# Reading a minibinder interface on ribosomal protein uL6

The target is the large ribosomal subunit protein uL6 from the Microgenomates group, possibly a single domain of it: MSRVGKKLVSVPEGVNLSFEDKVIRVSGPKGETTVSKPDSITIRKKGDGYLIERKDDSKLSRSLHGTVQRILVNAINGVSQGWSRKLELVGAGYRARMDGNSLVLAIGFSHPVKFDPPQGIEFSLEENKIVVSGVDKQKVGKIASEIRAVRPPDPYKAKGVKYEGEHVRRKAGKAAKAGASLK

The starting binder has 72 residues: MTKEEKEQMLSDLTKEFIKVKYEAFIFFQKLKRLVKKGSKEHKEISDLMSKVMEKIDEEFSKLFDEIEALPQ

Structure prediction before any mutation:
Amino acid sequence: MSRVGKKLVSVPEGVNLSFEDKVIRVSGPKGETTVSKPDSITIRKKGDGYLIERKDDSKLSRSLHGTVQRILVNAINGVSQGWSRKLELVGAGYRARMDGNSLVLAIGFSHPVKFDPPQGIEFSLEENKIVVSGVDKQKVGKIASEIRAVRPPDPYKAKGVKYEGEHVRRKAGKAAKAGASLK
Amino acid sequence: MTKEEKEQMLSDLTKEFIKVKYEAFIFFQKLKRLVKKGSKEHKEISDLMSKVMEKIDEEFSKLFDEIEALPQ
Repeated sequence: MSRVGKKLVSVPEGVNLSFEDKVIRVSGPKGETTVSKPDSITIRKKGDGYLIERKDDSKLSRSLHGTVQRILVNAINGVSQGWSRKLELVGAGYRARMDGNSLVLAIGFSHPVKFDPPQGIEFSLEENKIVVSGVDKQKVGKIASEIRAVRPPDPYKAKGVKYEGEHVRRKAGKAAKAGASLK
Repeated sequence: MTKEEKEQMLSDLTKEFIKVKYEAFIFFQKLKRLVKKGSKEHKEISDLMSKVMEKIDEEFSKLFDEIEALPQ
């Protein structure tokens, strides 16, 4: 009998897992996604959830076991509740609007910046916040990071695109008077 | 060029602008992880990042203006 690391993953009502050769298909109210399953990991139904087992105690198997568990939990949450990331625009005259499903930002450039949502991503606006949502946590995070990177917060004026709740450290105007060494 | 061709060029340029800004941002974030936060080297990398990002903004703004000025 092998000594086995085991991790239990709860599956909420409305979420279903379908097992294919090297892929786990995860479906729920918010949509569907897939998770790669390494050969060294087995998954079997136990009660209302699934038990994730690694076949041995090697360093690679322990790493893959933790990775698969984390990705599977994220996929379950994604198709059940969804993942979202919120962004805030900071700066006078900075505005966001929707153009159909696309997000359009006026953020200090001579041109508007239009983001088309890739498959599985939805943009919406809440008051002064941009909401990036989808079933894939990593993709939501990447798209939010792409939007922020177009004009990241400036520490001297704190203008730009920031994550909700992000503290942007500000430098006093004294650095601008000191001038030449800071250019 | 047609109105539709100009609009497609501006759309394509916008997509390249977003991509270039992201790749530059990620590159500098990777560089900053190689040094201690708050160090002289971290500050130097942050200052360089700001300069590069501003230069990208400037060059893309020129390209947008040039495309908008093309005759139809």

The binder's two helices meet a site built from a target strand (Val113 to Phe115), a helix (including Lys142 to Val150) and loops around Phe109 and Pro152. Residues numbered above 100 belong to the target, and every substitution is in the binder. Nothing here has been measured: the structures are predictions, and each verdict on binding is inferred from them.

Each design modifies the running best, initially the starting binder, and is compared with it.

## 1. What happens with tyrosine 22 to tryptophan and phenylalanine 25 to valine?

On the first helix, Tyr22 lies against the target's Lys142, Ser145 and Glu146, while Phe25 covers Ala149 and Pro152. The pair is predicted to be very harmful and is dropped. The model finds no reliable binding position. Tryptophan may crowd the target helix, or valine may be too short to replace a ring.

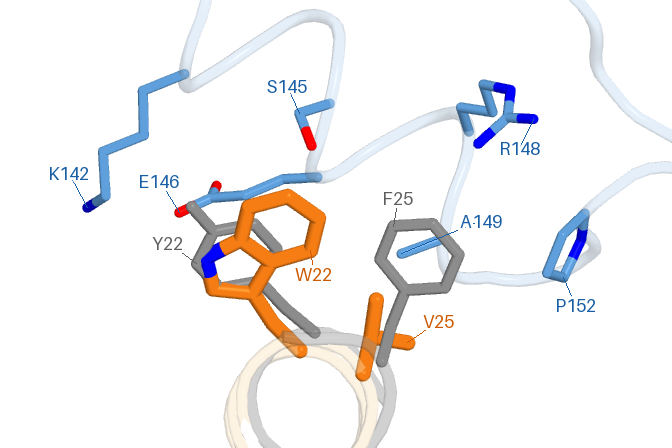
Tyrosine 22 to tryptophan and phenylalanine 25 to valine are overlaid on the earlier pose near Glu146 and Pro152, with old side chains gray, new ones orange and target residues blue. Only one of the repeated predictions is pictured each time, with dashes for its possible hydrogen bonds; the text counts only contacts that most of the models share.

## 2. What about phenylalanine 17 to tryptophan and methionine 53 to phenylalanine?

Phe17, on the first helix, touches the target's Phe109 and Val150; Met53, on the second, touches Pro152. By the model, this design is far less likely to bind, and it is set aside. Its placement is uncertain. Both replacements stay hydrophobic but add bulk, so either may overfill its space.

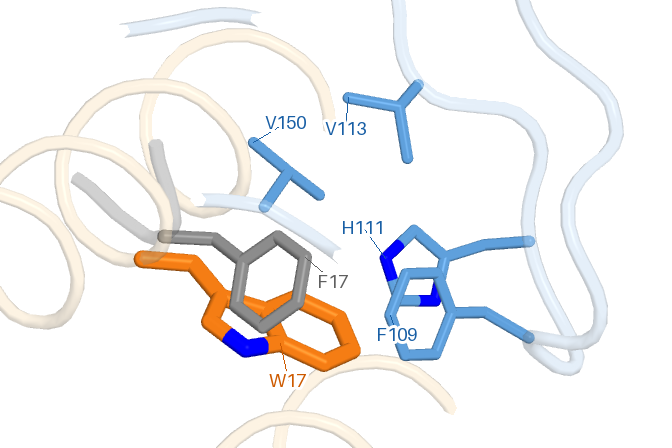
Phenylalanine 17 to tryptophan is overlaid on the earlier pose beside Phe109 and Val150.

## 3. How do phenylalanine 17 to leucine and tyrosine 22 to asparagine fare?

Phe17 sits against the target's Phe109 and Val150, and Tyr22 against its helix. Predicted binding falls sharply, leaving the running best unchanged. No trustworthy complex emerges, perhaps because two smaller side chains cannot cover the surface that the rings did.

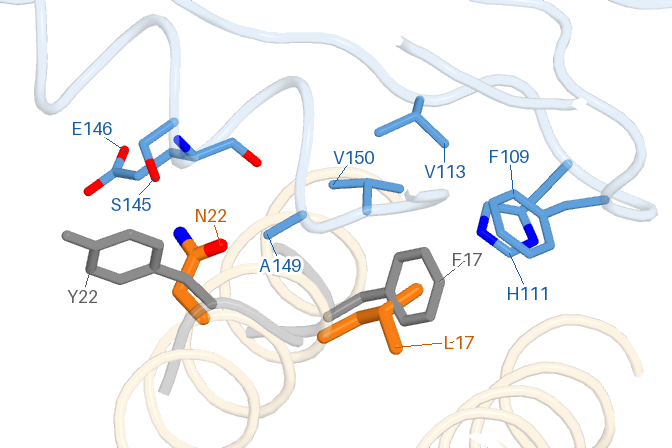
Phenylalanine 17 to leucine and tyrosine 22 to asparagine are overlaid on the earlier pose near Phe109, Glu146 and Val150.

## 4. What follows from lysine 15 to glutamate, phenylalanine 25 to leucine and lysine 43 to arginine?

Lys15 grazes the target's Asp116, Phe25 rests on Ala149 and Pro152, and Lys43, on the second helix, has no lasting partner. The model rates the combination as very harmful, so it is discarded. Without a dependable pose, two explanations remain plausible: leucine covers the proline less well, or glutamate repels Asp116.

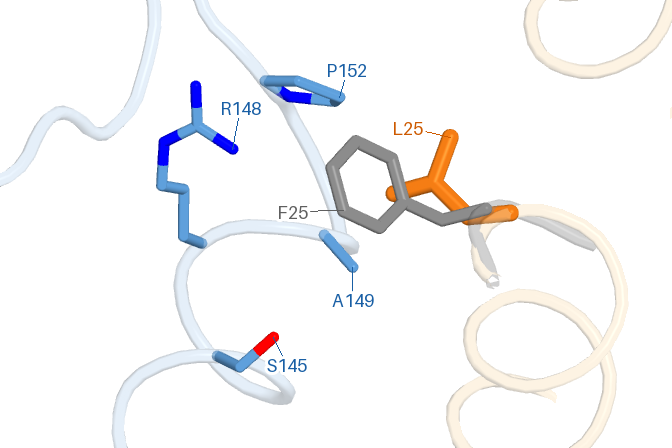
Phenylalanine 25 to leucine is overlaid on the earlier pose beside Ala149 and Pro152.

## 5. What do tyrosine 22 to asparagine, lysine 43 to arginine and aspartate 57 to glutamine do?

Tyr22 contacts the target helix, Lys43 is free of the target, and Asp57, on the second helix, leans on Phe109. Binding becomes much less likely by the model, and none is kept. The binder has no convincing placement. Asn22 is again a suspect, although Arg43 has also appeared in an earlier loss.

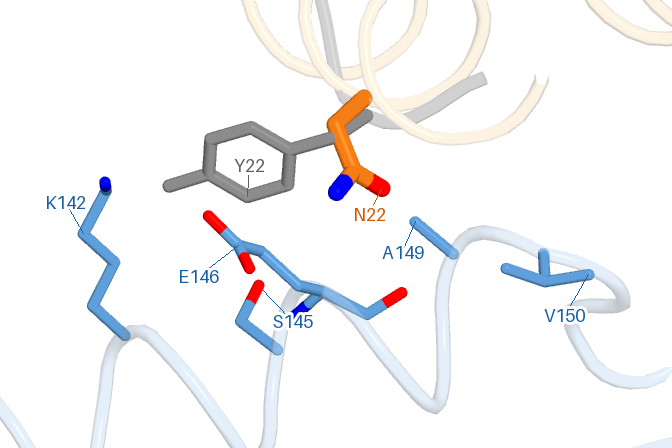
Tyrosine 22 to asparagine is overlaid on the earlier pose near Lys142, Ser145 and Glu146.

## 6. Where do lysine 21 to leucine and aspartate 65 to methionine lead?

Lys21, on the first helix, touches the target's Val150 and hydrogen-bonds to its backbone. Asp65, on the second, just brushes Ser110. These substitutions are predicted to be harmful and are dropped.

Leu21 packs against Phe109 and Val150 but cannot make the side-chain hydrogen bond, and Met65 finds no regular partner. Phe17 also loses Val150, while Tyr22 loses Lys142 and Ser145. Lysine's bond may help hold the whole helix in place.

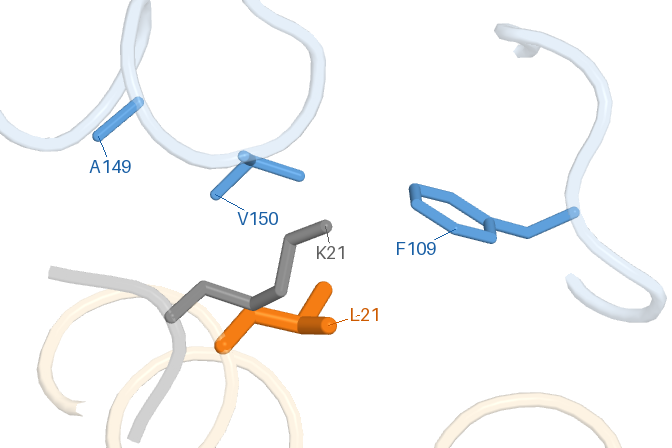
Lysine 21 to leucine is shown with Phe109, Ala149 and Val150.

## 7. What comes of lysine 37 to proline, histidine 42 to aspartate and serine 46 to tyrosine?

Lys37 lies in the connecting loop, and His42 and Ser46 in the second helix; none consistently touches the target. The trio is predicted to be helpful and becomes the running best.

Tyr46 now reaches the target's Pro155, and Thr14 gains contact with Lys114. Pro37 and Asp42 have no steady partners. An aromatic ring suits proline's nonpolar surface, so Tyr46 may extend the interface, though the other two could help by shaping the binder.

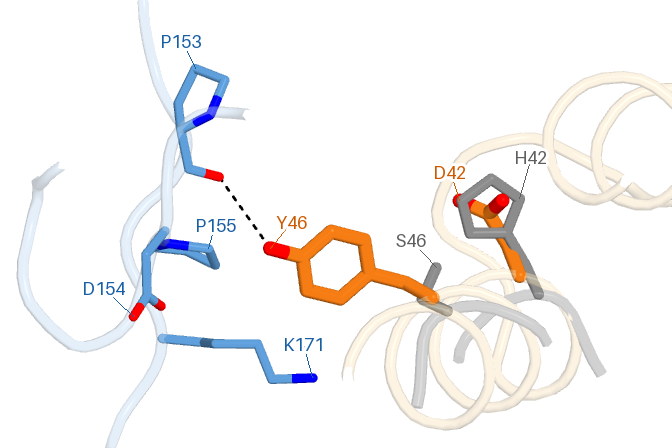
Serine 46 to tyrosine and histidine 42 to aspartate are shown with Asp154, Pro155 and Lys171.

## 8. How about tyrosine 22 to phenylalanine and glutamate 44 to lysine?

Tyr22 spans the target's Lys142, Ser145, Glu146 and Ala149, while Glu44, on the second helix, makes no regular contact. The design is far less likely to bind, by the model, and is not kept. Its pose is unresolved. Tyrosine's hydroxyl may suit this largely polar patch, but the charge reversal at 44 could also matter.

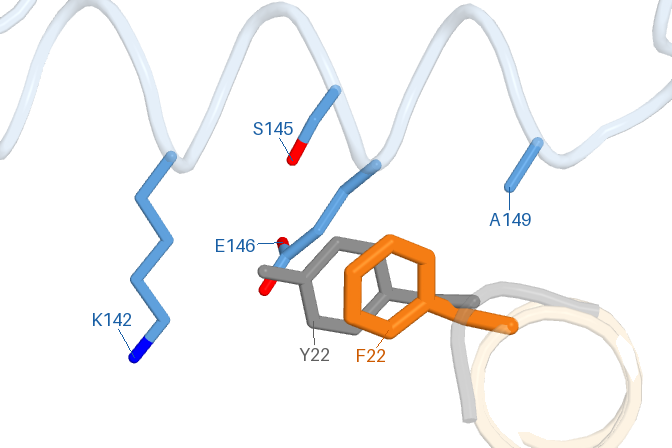
Tyrosine 22 to phenylalanine is shown with Lys142, Ser145, Glu146 and Ala149.

## 9. What is the effect of threonine 14 to glutamine and glycine 38 to tryptophan?

Thr14, on the first helix, meets the target strand at Val113 and Lys114; Gly38, in the loop, has no steady target contact. Heavy harm is predicted, so the running best stays. The model cannot place this binder reliably. Glutamine may be too long, or the turn may need glycine's flexibility.

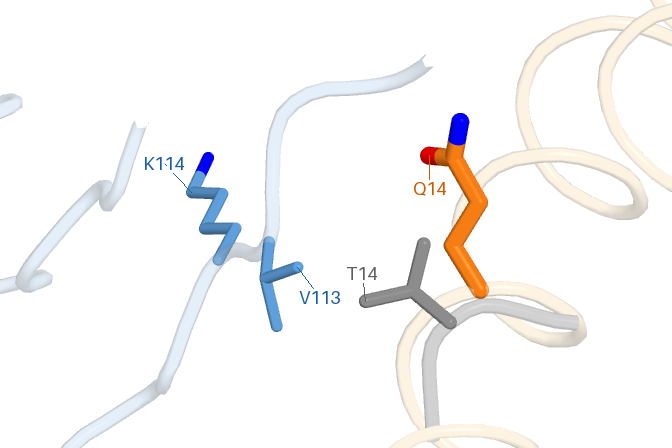
Threonine 14 to glutamine is overlaid on the earlier pose beside Val113 and Lys114.

## 10. What about leucine 34 to lysine and methionine 49 to glutamine?

Leu34 and Met49, one on each helix, have no lasting contact with the target. By the model, this design is more likely to bind, and it takes over as the running best. Neither new residue engages the target, so contacts do not explain the gain. Polar side chains may simply suit these positions better.

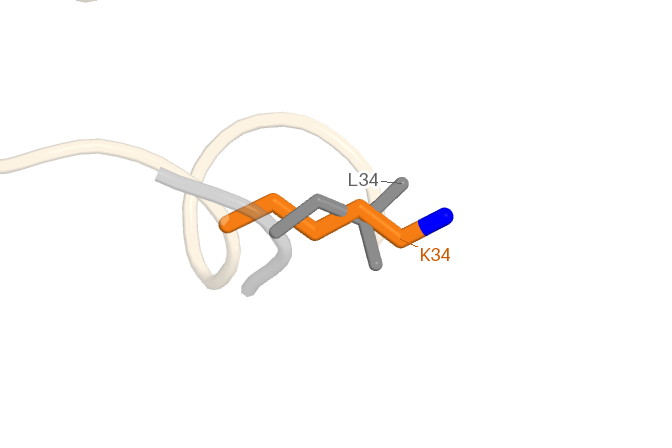
Leucine 34 to lysine is shown, with no target residue near enough to draw.

## 11. How do lysine 15 to asparagine and phenylalanine 64 to leucine fare?

Lys15 skims the target's Asp116, and Phe64, late in the second helix, rests on His111. The pair is predicted to be very harmful and is discarded.

Asn15 grazes Lys114, and Leu64 still touches His111. Lys21 gains Ala149, while Phe17 loses His111. These modest shifts do not readily explain so large a drop, though leucine may fit histidine less well than a broad ring does.

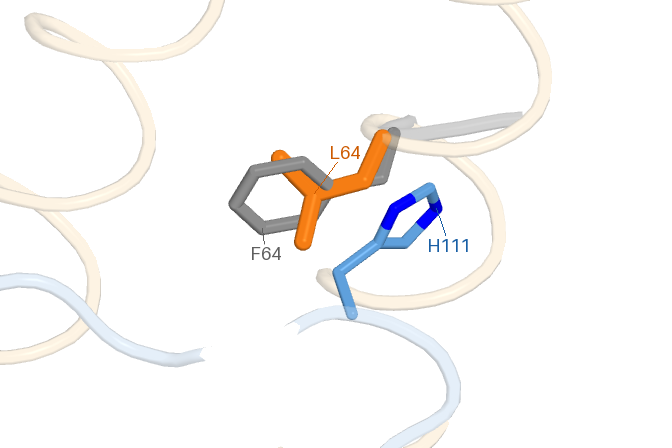
Phenylalanine 64 to leucine is shown with His111.

## 12. What happens with tyrosine 22 to arginine and phenylalanine 64 to histidine?

Tyr22 covers the target's Ser145, Glu146 and Ala149, and Phe64 meets His111. The model makes binding much less likely, and both are dropped.

Arg22 only skims those three residues, although His64 keeps its partner. Thr14 and Ile18 lose Val113, and Phe17 loses His111. New contacts appear (Ile18 with Glu146, Phe60 with Phe109, and a salt bridge from Asp57 to Arg151), but apparently cannot offset the first helix's looser hold.

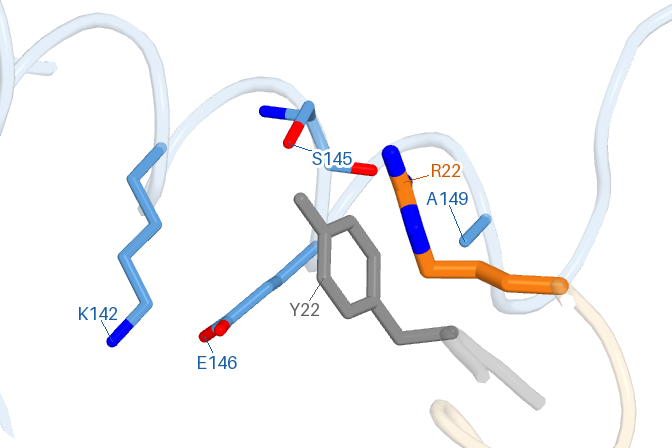
Tyrosine 22 to arginine is shown with Ser145, Glu146 and Ala149.

## 13. What do threonine 14 to asparagine and phenylalanine 17 to tyrosine do?

Thr14 touches the target's Val113 and Lys114, while Phe17 sits among Phe109, His111, Val113 and Val150. The substitutions are predicted to be helpful, and both enter the running best.

Asn14 gives up Val113 but hydrogen-bonds to the backbone of Lys114. Tyr17 keeps its packing except on His111 and hydrogen-bonds to Arg151. Elsewhere, Asp57 forms a salt bridge with Arg151 and Lys43 reaches Tyr156, although Lys21 now lies near Arg151's like charge. Adding polar bonds while retaining the ring probably helps, but the credit cannot be divided.

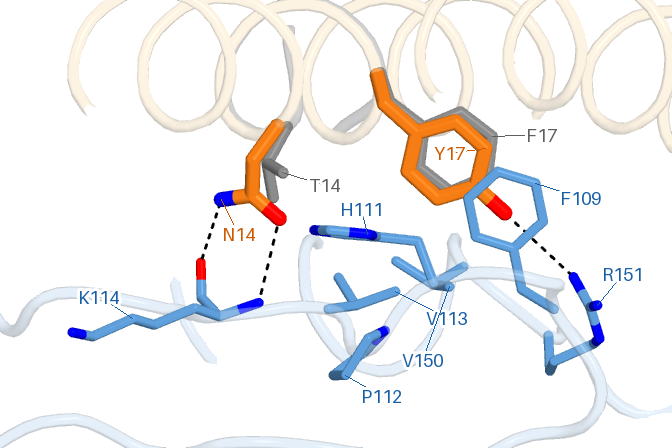
Phenylalanine 17 to tyrosine and threonine 14 to asparagine are shown with Phe109, Lys114, Val150 and Arg151.

## 14. What follows from tyrosine 17 to asparagine, aspartate 42 to asparagine and lysine 43 to tryptophan?

Tyr17 packs on the target's Phe109, Val113 and Val150 and bonds to Arg151. Asp42 brushes Tyr156 and Lys171, and Lys43 lies on Tyr156. This design is far less likely to bind, by the model, and is set aside. No clear pose forms. Small, polar asparagine probably leaves the hydrophobic patch at 17 uncovered, though the other substitutions may contribute.

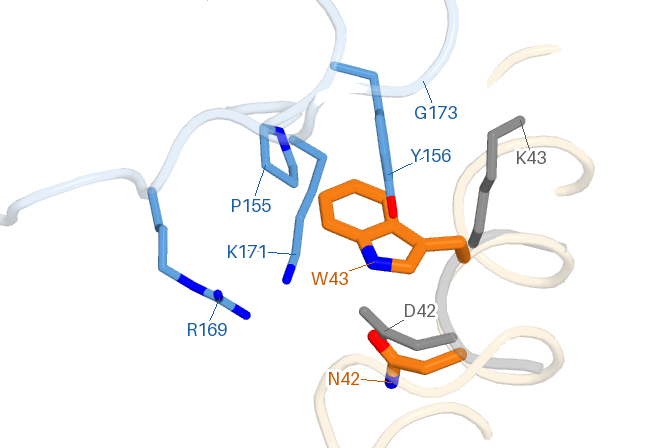
Lysine 43 to tryptophan and aspartate 42 to asparagine are overlaid on the earlier pose near Tyr156 and Lys171.

## 15. Where do aspartate 57 to tryptophan and phenylalanine 64 to asparagine lead?

Both original residues touch the target's Phe109; Asp57 also pairs with Arg151, and Phe64 meets His111. The predicted harm is large, so neither substitution is retained. The placement is unreliable. Tryptophan cannot form the salt bridge and asparagine offers little hydrophobic surface, and either could be responsible.

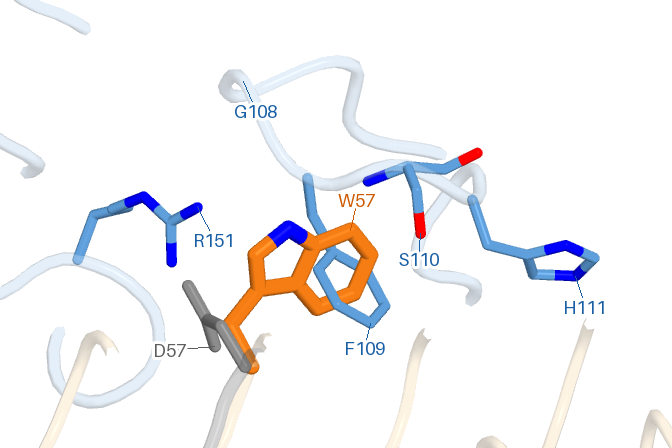
Aspartate 57 to tryptophan is overlaid on the earlier pose beside Phe109 and Arg151.

## 16. How about isoleucine 18 to phenylalanine and lysine 21 to aspartate?

Ile18, on the first helix, fits against the target's Val113 and Phe115. Lys21 bonds to the Val150 backbone, close to Arg151. The model judges the pair very harmful, and the running best stands. No credible complex results. Aspartate removes the like-charge pairing but cannot donate lysine's hydrogen bond, and phenylalanine may crowd the strand.

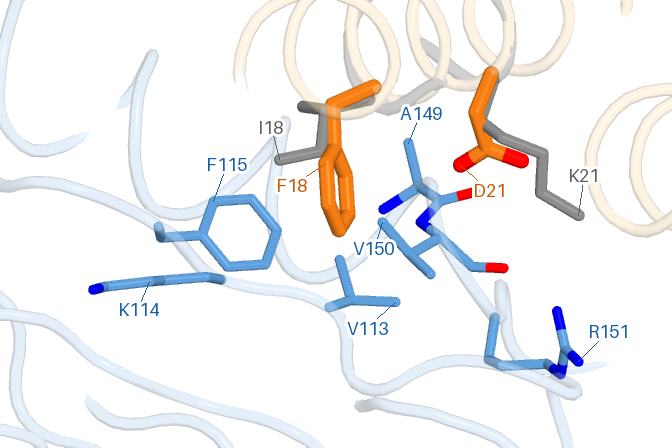
Isoleucine 18 to phenylalanine and lysine 21 to aspartate are overlaid on the earlier pose near Phe115, Val150 and Arg151.

## 17. What comes of isoleucine 18 to phenylalanine, proline 37 to glutamine and serine 50 to tryptophan?

Ile18 contacts the target's Val113 and Phe115, Pro37 grazes Arg169, and Ser50, on the second helix, hydrogen-bonds to Lys157. Binding is much less likely by the model, and all three are dropped. The pose is again uncertain. Phe18 is common to this loss and the previous one, suggesting limited room, but bulky Trp50 could also disrupt the contact with Lys157.

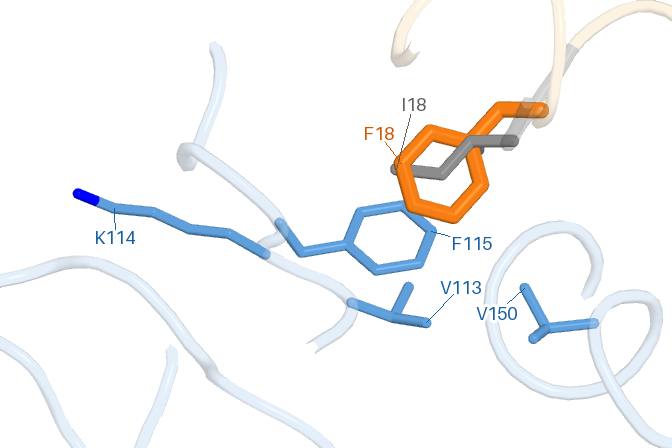
Isoleucine 18 to phenylalanine is shown with Val113, Phe115 and Val150.

## 18. What is the effect of tyrosine 22 to histidine and glutamate 68 to aspartate?

Tyr22 lies across the target's Lys142, Ser145, Glu146 and Ala149, while Glu68, on the second helix, brushes His111. The pair is predicted to be harmless but offers no clear gain, so the running best is unchanged.

His22 loses Lys142, keeps the other three and hydrogen-bonds to Ser145. Asp68 has no regular partner, while Ile18 gains Glu146 and Phe25 gains Arg148. A modestly sized ring with a polar group seems able to stand in for tyrosine.

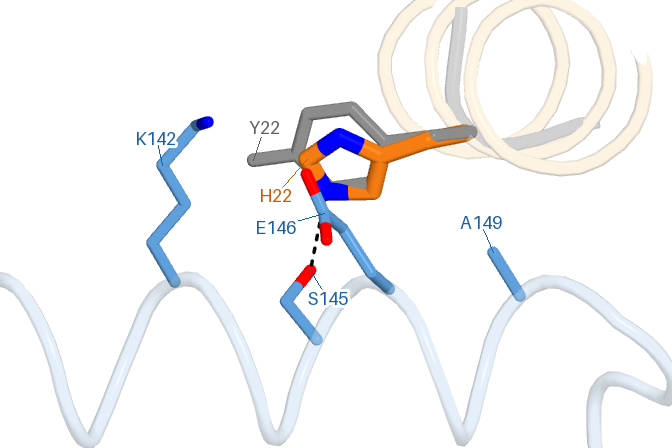
Tyrosine 22 to histidine is shown with Ser145, Glu146 and Ala149.

## The resulting binder

Design 13 is the best overall, combining its own substitutions with those from designs 7 and 10. By the model, it is far more likely to bind than the starting binder, and its interface is confidently predicted.

Its sequence is: MTKEEKEQMLSDLNKEYIKVKYEAFIFFQKLKRKVKPGSKEDKEIYDLQSKVMEKIDEEFSKLFDEIEALPQ

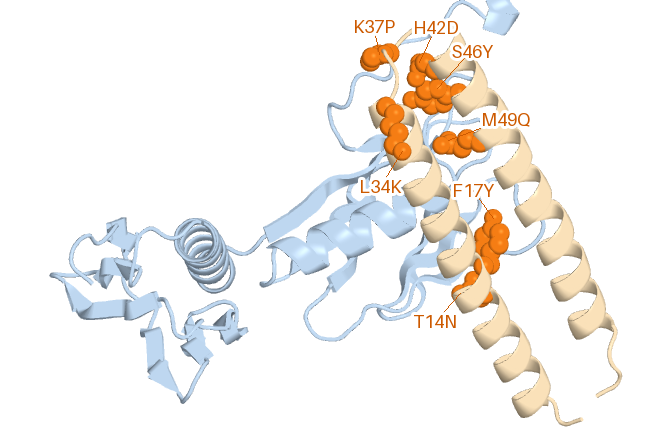
The final complex shows the target in pale blue, the binder in pale orange and side chains that differ from the start as orange spheres.

## What this target wants

Because substitutions came in groups, the preferences at single positions are inferences. On the binder's first helix, the predictions favor tyrosine at 17, covering the target's Phe109, Val113 and Val150 while bonding to Arg151. They also favor isoleucine at 18 against Val113 and Phe115, and phenylalanine at 25 over Ala149 and Pro152. Position 22 suits a ring with a polar group, tyrosine or histidine, against the target helix. Asn14 and Lys21 supply hydrogen bonds to the target backbone at Lys114 and Val150.

On the second helix, the favored design sets Tyr46 on the target's Asp154 to Tyr156, Lys43 on Tyr156, and Phe64 on Phe109 and His111. Ser50 and Glu54 engage Lys157, Asp57 pairs with Arg151, and Ser61 bonds to Ser110.

The predictions discourage removing the rings at 17, 22, 25 and 64, introducing tryptophan at the contact positions tried, enlarging Ile18, and giving up Lys21's backbone bond. They favor keeping the existing packing and adding contacts around it.